The target is an RNA-binding protein from Cytophagales, or possibly one domain of it: MLKSFNIEQKFNETNLINSWERVMGLAIAKRTTKIYIKDKKLYVHLSSAPLRHELNMSKNKILVLLAKEFGQPIVNEVILL

The starting binder was a nanobody: QVQLVESGGGLAKPGGSLRLSCVATGTTLSDYYAGWYRQAPGKDRELVAEIFTSGSTYYADSVKGRFTISRDDAKNAVYLQMSDLKSEDTAVYYCNIYTMRGDSSPGEPNHYWGQGTRVTVSS

Here is the predicted structure of the unmutated complex.
């Protein structure tokens, strides 16, 4: 079992972008320029301000999908930049 | 089965106008983010415009002020009004819809593409 304190050390950007693509789909993943986890927060840099605005209205749904993807709630917030 | 059918392409002169249409069947288009991409011969497919469920829009810099994306929920359709056409707008235009994977059934795609409609702008 992976412990939450190891999350940042066990995810490289490639693995994280692949998980992000499975959760959100290819179109959103292609608009993602940087992604990482820090302090149980998922930081996502998007190249589209309208998409960022749209996803900000769906953060709770995104968190549920992330918990399912990782098998546990390893992040408690999504920060869209 | 979800299908996207583009129409409205064709030949235009520089400075002219065309209106592209994308009609969806097998799904409710208003549940999706929608957009238009284009691909010129020998080039990568590029995003032209998007319209989100909130009504917010995005336009590539090369088409800002000339193209307008819109949607009509009653017709289950998305449109691209193209004005002041230029030779560099020559491409095959594709309709695309997508949403978050969790908004689709398990195992179902969360994005779809149309077959494309050709736009040729020639002097």
């Amino acid at each position: 079992m992976l412990k939450s304190f190891n999350i940042e050390q066990k995810f490289n950007e490639t693995n994280l972008i692949n998980s992000w693509e499975r959760v959100m789909g290819l179109a959103i993943a292609k608009r993602t320029t940087k992604i990482y986890i820090k302090d149980k927060k998922l930081y996502v840099h998007l190249s589209s301000a309208p998409l960022r605005h749209e996803l900000n209205m769906s953060k709770n749904k995104i968190l549920v999908l992330l918990a399912k993807e990782f098998g546990q709630p390893i992040v408690n917030e999504v920060i869209l930049l | 089965q979800v299908q996207l059918v583009e129409s409205g392409g064709g030949l235009a002169k520089p400075g002219g106008s065309l209106r592209l249409s994308c009609v969806a069947t097998g799904t409710t288009l208003s549940d999706y983010y929608a957009g238009w991409y284009r691909q010129a011969p020998g080039k990568d497919r590029e995003l032209v415009a998007e319209i989100f469920t909130s009504g917010s829009t995005y336009y590539a810099d090369s088409v800002k002020g000339r193209f307008t994306i819109s949607r009509d929920d009653a017709k289950n359709a998305v449109y691209l009004q193209m004005s002041d056409l230029k030779s560099e707008d020559t491409a095959v235009y594709y309709c695309n819809i997508y949403t978050m994977r969790g908004d689709s059934s398990p195992g179902e795609p969360n994005h779809y593409w149309g077959q494309g409609t050709r736009v040729t702008v020639s002097s």

Residues are numbered sequentially along each chain, not by an antibody scheme. All structures and binding effects described here were computed, and none was measured.

The site was mostly helical. The binder's CDR2 met target Arg31, Leu51 and Glu54, with CDR1 also resting on Glu54. Its CDR3 lay against target Val23, Met24, Ala27 and Ile28 and reached across to Ser58, Lys61 and Ile62. Each variant was made from the best design so far, called the template.

## Variant 1: positions 52 and 53

Binder phenylalanine 52 and threonine 53 were both changed to asparagine. Phe52 had packed against target Leu51 and Glu54, and Thr53 had hydrogen-bonded to that glutamate. The pair was predicted to impair binding and was dropped. No reliable pose emerged, though losing the ring's nonpolar surface was a plausible cost.

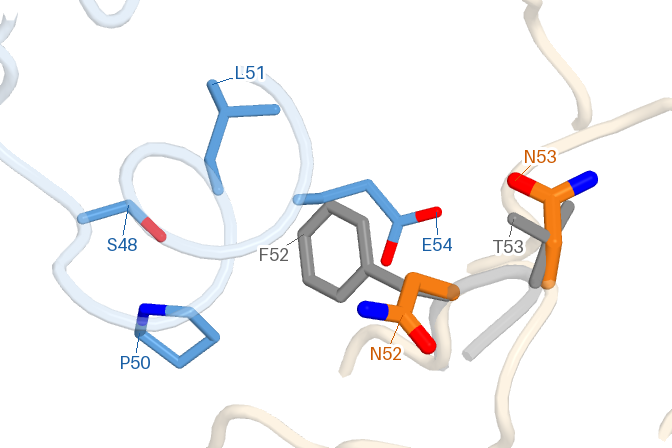
Phenylalanine 52 and threonine 53 to asparagine, overlaid on the template's pose, with old side chains gray, new ones orange, and target Pro50, Leu51 and Glu54 blue. Dashes in these pictures mark polar contacts in a single prediction; the text counts only contacts that most of the models share.

## Variant 2: position 50

The edit of binder glutamate 50 to glutamine replaced a residue salt-bridged to target Arg31. It was expected to hurt, so the template stood. The new contacts were uncertain, but glutamine keeps glutamate's size without its charge, suggesting that the charge mattered.

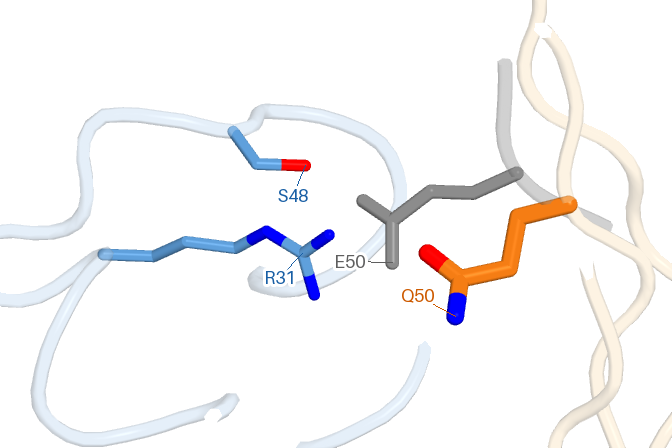
Glutamate 50 to glutamine, near target Arg31 and Ser48.

## Variant 3: position 102

In CDR3, glycine 102, which had grazed target Leu65, went to tyrosine. Predicted binding was impaired, and glycine stayed. The variant could not be placed with confidence; the loop may have needed glycine's flexibility or lacked room for a ring.

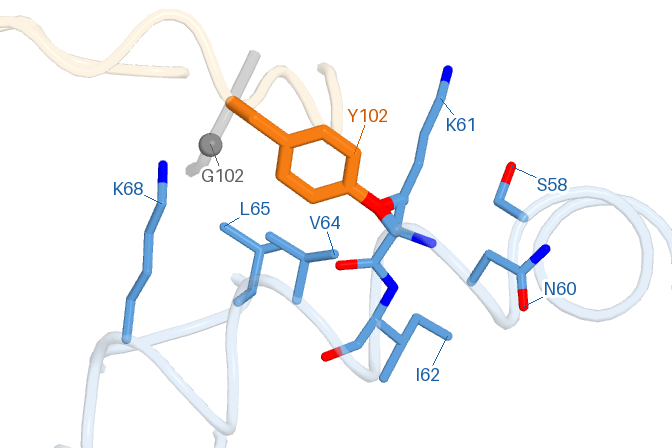
Glycine 102 to tyrosine, near target Lys61, Ile62 and Leu65.

## Variant 4: positions 56 and 111

Serine 56 to isoleucine in CDR2 came with histidine 111 to glutamate in CDR3. Ser56 had only brushed target Pro50 and His53, and His111 had no lasting contact. The pair was predicted to improve binding and entered the template.

Ile56 now packed against both target rings, and binder Thr53 gained a backbone hydrogen bond to target Glu54. Glu111 made no steady contact. Added nonpolar packing was the likelier explanation, although neither edit was tried alone.

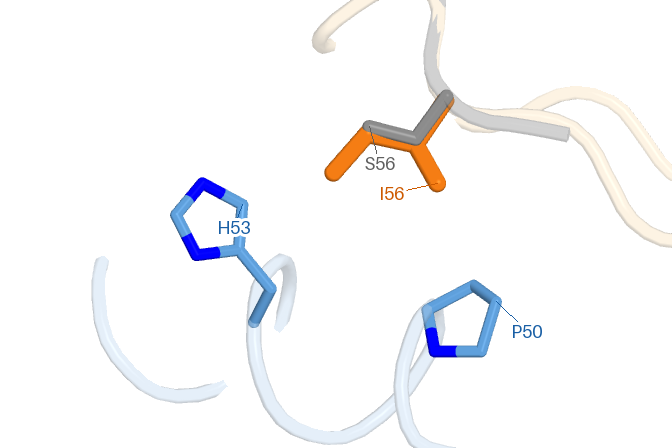
Serine 56 to isoleucine, beside target Pro50 and His53.

## Variant 5: position 101

Arginine 101 in CDR3 was changed to alanine. Its backbone had hydrogen-bonded to the backbone of target Val23. This edit was expected to help greatly and was carried forward.

Ala101 bonded to the backbones of both target Val23 and Met24. Elsewhere, binder Ser54 settled against target Met57, binder Tyr58 met target Pro50, and binder Tyr98 hydrogen-bonded to target Arg31. Binder Thr53 and Ser54 lost backbone bonds to target Glu54, and binder Met100 left target Ser58. Removing a long, charged side chain probably let the loop seat better, shifting the wider interface.

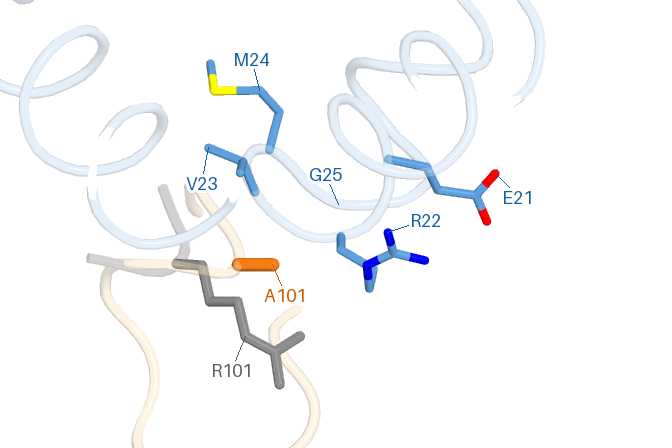
Arginine 101 to alanine, along target Glu21 through Gly25.

## Variant 6: positions 57 and 58

Two CDR2 edits followed, threonine 57 to lysine and tyrosine 58 to leucine. Thr57 had skimmed target Pro50, while Tyr58 had packed against it. Together they were predicted to be very damaging, and neither was kept.

Lys57 found no steady partner, and Leu58 still met the proline. These modest changes did not explain so large a penalty, though aromatic rings often pack especially well on proline.

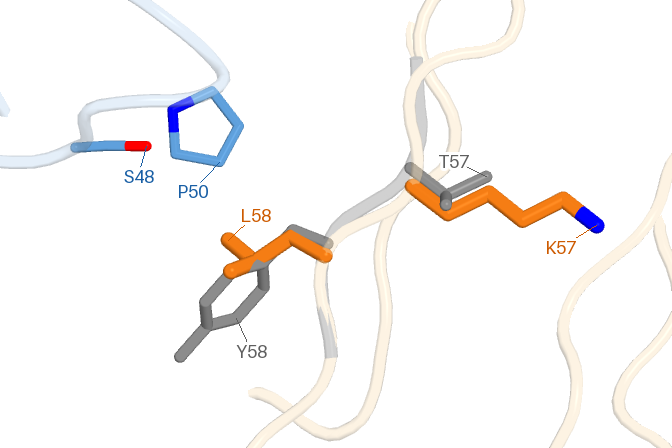
Threonine 57 to lysine and tyrosine 58 to leucine, near target Ser48 and Pro50.

## Variant 7: position 33

Tyrosine 33 in CDR1, which lay against target Glu54, was changed to methionine. The edit was expected to hurt and was discarded.

Met33 still touched the glutamate, to which binder Thr53 and Ser54 regained backbone bonds. However, Ser54 left target Met57, and binder Tyr98 traded its hydrogen bond with target Arg31 for packing. A flexible chain may have supported the interface less well than a ring.

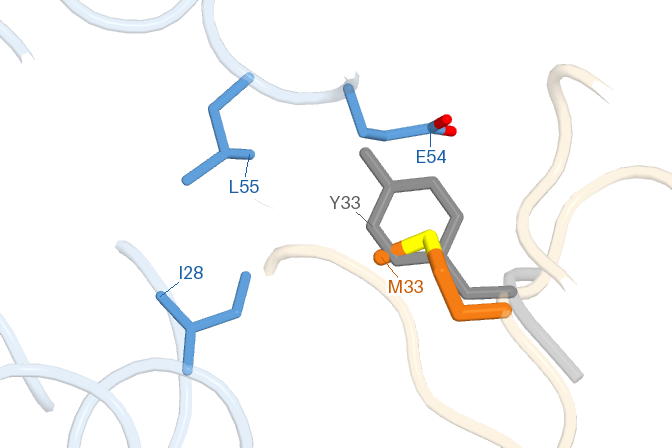
Tyrosine 33 to methionine, among target Ile28, Glu54 and Leu55.

## Variant 8: position 52

Binder phenylalanine 52, by now covering target Pro50, Leu51 and Glu54, went to threonine. The prediction was a large loss of binding, so phenylalanine remained.

Thr52 packed against target Glu54 and hydrogen-bonded to it, but no longer covered the other two. Binder Ser54, Tyr98 and Gly102 also lost their respective contacts with target Met57, Arg31 and Val23. A new hydrogen bond apparently could not repay the loss of broad nonpolar packing.

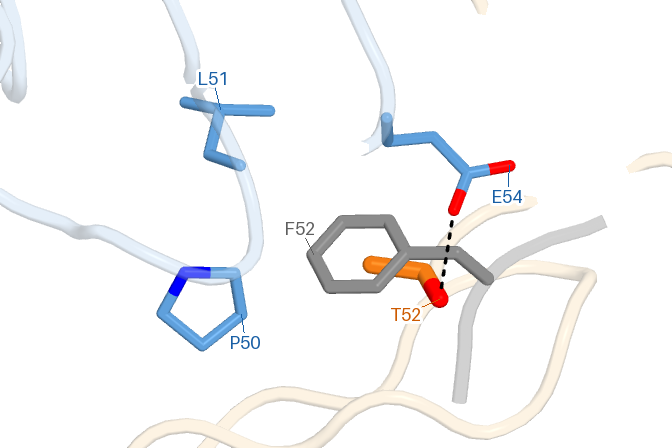
Phenylalanine 52 to threonine, with target Pro50, Leu51 and Glu54.

## Variant 9: positions 33 and 103

Binder tyrosine 33 to histidine was paired with aspartate 103 to asparagine in CDR3. Tyr33 had rested on target Glu54, and Asp103 had formed a salt bridge with target Lys61. The pair was predicted to be tolerated, without a gain, and the template was unchanged.

His33 preserved the packing, while Asn103 hydrogen-bonded to the lysine. Unless the edits offset each other, that salt bridge seemed dispensable.

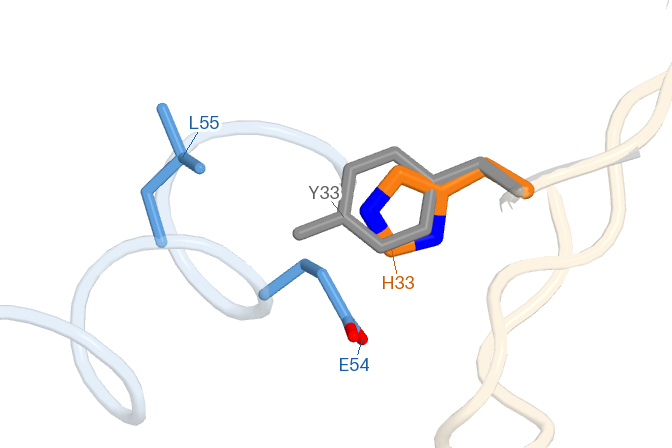
Tyrosine 33 to histidine, beside target Glu54 and Leu55.

## Variant 10: positions 103 and 104

In CDR3, aspartate 103 went to leucine and serine 104 to arginine. Asp103 had paired with target Lys61, whereas Ser104 had no stable partner. The combination was predicted to be advantageous and became the template.

Leu103 lay against target Lys61 and Leu65, and binder Met100 gave up its contact with that lysine. Lysine's long hydrocarbon stem can form a greasy patch with a nearby leucine, which may have offered more than a salt bridge did. Arg104 made no lasting contact, but a contribution from it could not be excluded.

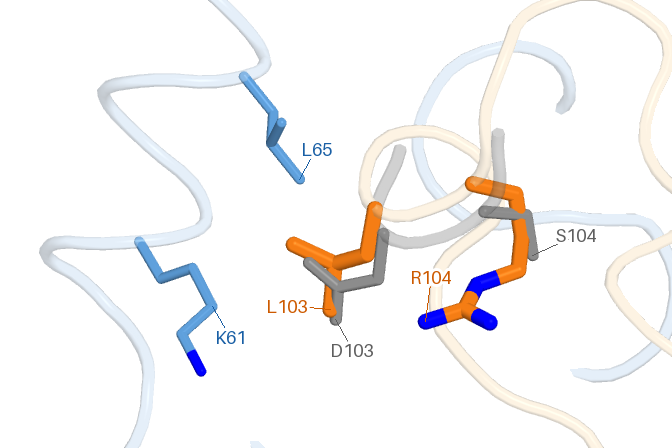
Aspartate 103 to leucine and serine 104 to arginine, near target Lys61 and Leu65.

## Variant 11: positions 33 and 98

Binder tyrosine 33 to glutamate accompanied tyrosine 98 to leucine. Tyr33 had touched target Glu54, while Tyr98, in CDR3, had covered target Ala27 and Ile28 and bonded to Arg31. The edits were expected to hurt badly and were dropped. With no dependable pose, repulsion between glutamates and loss of the Tyr98 contacts both remained possible causes.

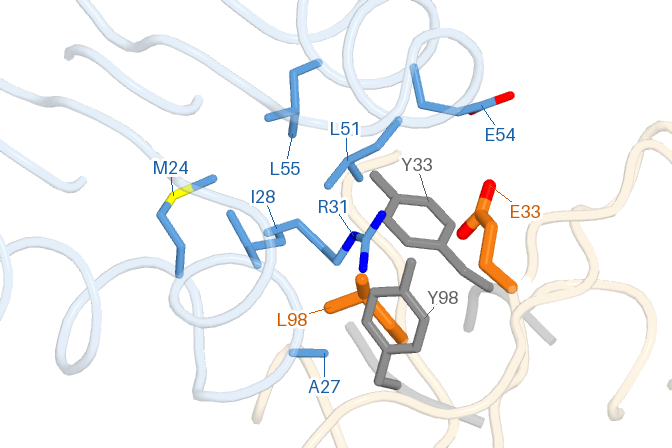
Tyrosine 33 to glutamate and tyrosine 98 to leucine, with target Ala27, Ile28, Arg31 and Glu54.

## Variant 12: positions 53 and 103

Binder threonine 53, hydrogen-bonded to target Glu54, went to serine, and binder leucine 103, lying on target Lys61 and Leu65, went to phenylalanine. Predicted binding was severely impaired, and the template stood.

Ser53 scarcely reached the glutamate, and Phe103 kept only the lysine. Binder Tyr98 lost its bond to target Arg31, and binder Met100 came away from target Leu65. Threonine's methyl group may have oriented its hydroxyl, and a flat ring may have fitted less well than leucine.

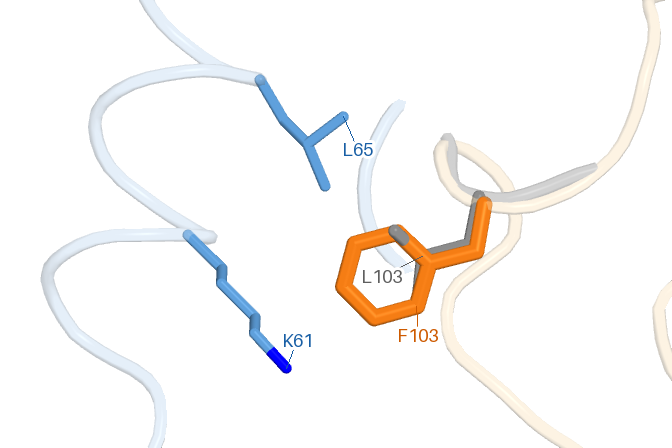
Leucine 103 to phenylalanine, beside target Lys61 and Leu65.

## Variant 13: positions 52 and 103

This variant changed binder phenylalanine 52 to glutamate and leucine 103 to tryptophan. The former had covered target Pro50, Leu51 and Glu54, the latter target Lys61 and Leu65. It was predicted to be highly damaging and was set aside. Its pose was uncertain, but either an acid near target Glu54 or extra bulk in CDR3 could have been responsible.

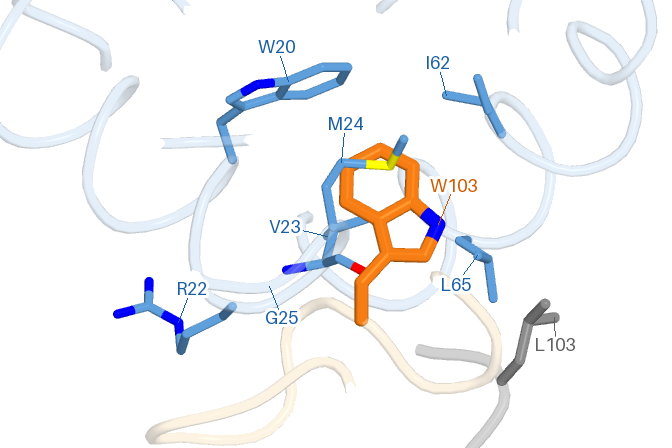
Leucine 103 to tryptophan, overlaid on the template's pose, near target Val23, Met24, Ile62 and Leu65.

## Variant 14: position 52

The edit of binder phenylalanine 52 to tyrosine added a hydroxyl to the ring lying on target Pro50, Leu51 and Glu54. It was expected to be neutral and was not adopted.

Tyr52 retained those contacts. Binder Tyr33 gained packing with target Leu55, while binder Tyr98 lost its bond to target Arg31. Set beside the threonine result, this suggested that the ring was the important feature.

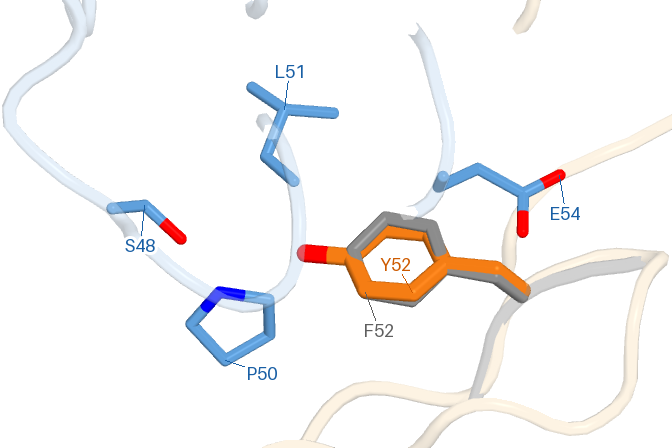
Phenylalanine 52 to tyrosine, with target Pro50, Leu51 and Glu54.

## Variant 15: positions 33 and 110

Binder tyrosine 33 to phenylalanine came with asparagine 110 to aspartate in CDR3. Tyr33 had leaned on target Glu54, and Asn110 had grazed target Met24 and Gly25. The pair was predicted to impair binding and was left behind.

Phe33 touched target Leu51 and Leu55 as well as Glu54, and Asp110 brushed target Met24 through Leu26. Binder Tyr98 exchanged its bond to target Arg31 for packing, and binder Met100 lost target Leu65. Losses elsewhere, or the new charge, may have outweighed the local gain in packing.

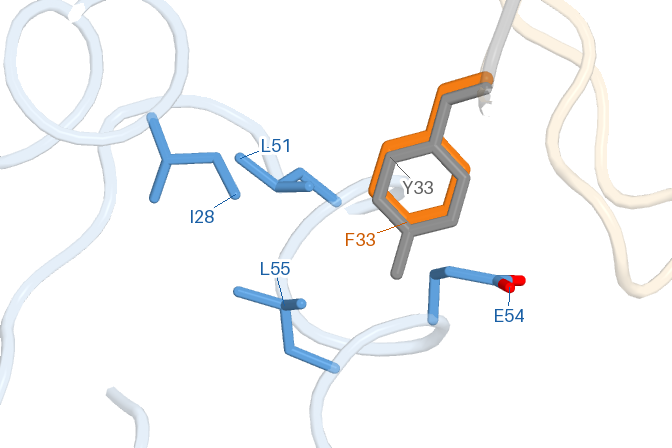
Tyrosine 33 to phenylalanine, among target Ile28, Leu51, Glu54 and Leu55.

## Variant 16: positions 53 and 103

Binder threonine 53 went to phenylalanine and leucine 103 to tyrosine. Thr53 had bonded to target Glu54, and Leu103 had spanned target Lys61 and Leu65. Expected to hurt greatly, the edits were not kept.

Phe53, with no hydroxyl to offer, hardly met the glutamate, and Tyr103 packed only against the lysine. Binder Tyr98 and Met100 lost the same contacts as in variant 12. This again hinted that rings fitted position 103 poorly, although both variants also altered Thr53.

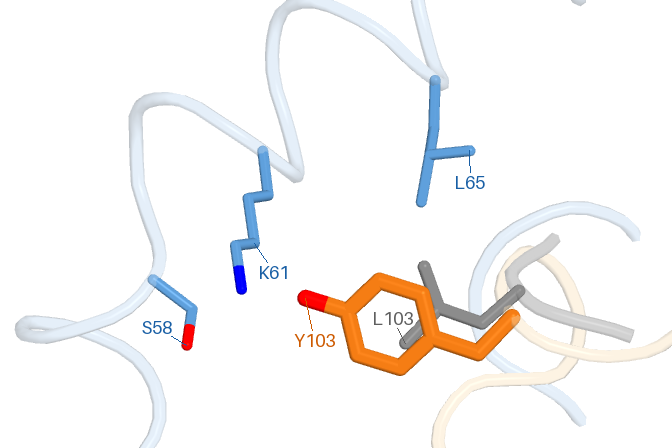
Leucine 103 to tyrosine, near target Ser58, Lys61 and Leu65.

## Variant 17: positions 33 and 98

Binder tyrosine 33 to histidine returned, now with tyrosine 98 to methionine. Tyr33 had contacted target Glu54, and Tyr98 target Ala27, Ile28 and Arg31. The prediction was severe damage to binding, so both tyrosines stayed. No trustworthy pose was found. Because His33 had been tolerated in variant 9, suspicion fell mainly on losing the ring and hydroxyl of Tyr98.

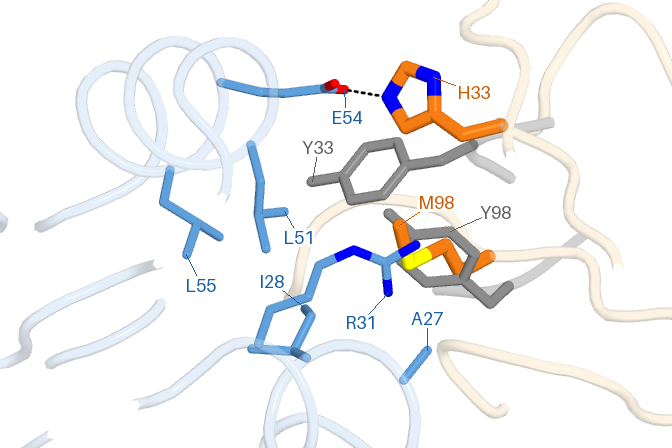
Tyrosine 33 to histidine and tyrosine 98 to methionine, with target Ala27, Ile28, Arg31 and Glu54.

## Variant 18: positions 33 and 50

Binder tyrosine 33, resting on target Glu54, went to glutamine, and binder glutamate 50, paired with target Arg31, went to tryptophan. These edits were predicted to impair binding greatly and were discarded. The contacts could not be assigned reliably, but replacing the arginine's acidic partner with a bulky ring probably contributed.

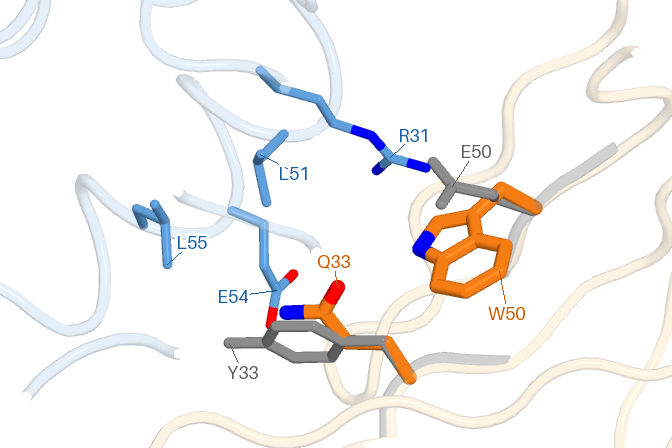
Tyrosine 33 to glutamine and glutamate 50 to tryptophan, overlaid on the template's pose, with target Arg31, Leu51, Glu54 and Leu55.

## The design and its interface

The best design was variant 10, predicted to bind far better than the start. It carried serine 56 to isoleucine, arginine 101 to alanine, aspartate 103 to leucine, serine 104 to arginine and histidine 111 to glutamate, and its interface was modelled with confidence.

Its sequence was: QVQLVESGGGLAKPGGSLRLSCVATGTTLSDYYAGWYRQAPGKDRELVAEIFTSGITYYADSVKGRFTISRDDAKNAVYLQMSDLKSEDTAVYYCNIYTMAGLRSPGEPNEYWGQGTRVTVSS

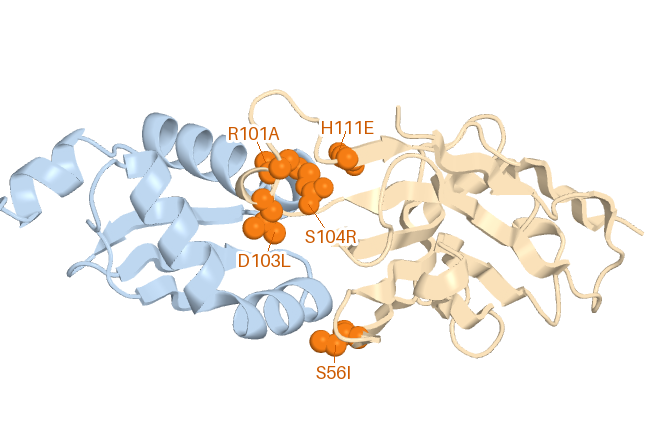
The final complex, with the target pale blue, the binder pale orange and side chains that differ from the start as orange spheres.

Around target Arg31, the predictions favored an acid at binder position 50 and tyrosine at 98, with framework Tyr37 adding a hydrogen bond. Around target Pro50, they favored phenylalanine or tyrosine at binder position 52 and, on the evidence of paired edits, isoleucine at 56 and tyrosine at 58. Binder Tyr33 and Thr53 remained the preferred partners for target Glu54. In CDR3, small residues at 101 and 102 suited backbone bonding around target Val23, while the aliphatic Met100 and Leu103 covered the patch around target Leu65.

The predictions argued against neutralizing binder Glu50, putting a small polar residue at 52, or adding bulk at 102. Less certainly, since these edits never came alone, they also disfavored rings at 103, replacing Thr53, and removing the tyrosines at 58 and 98.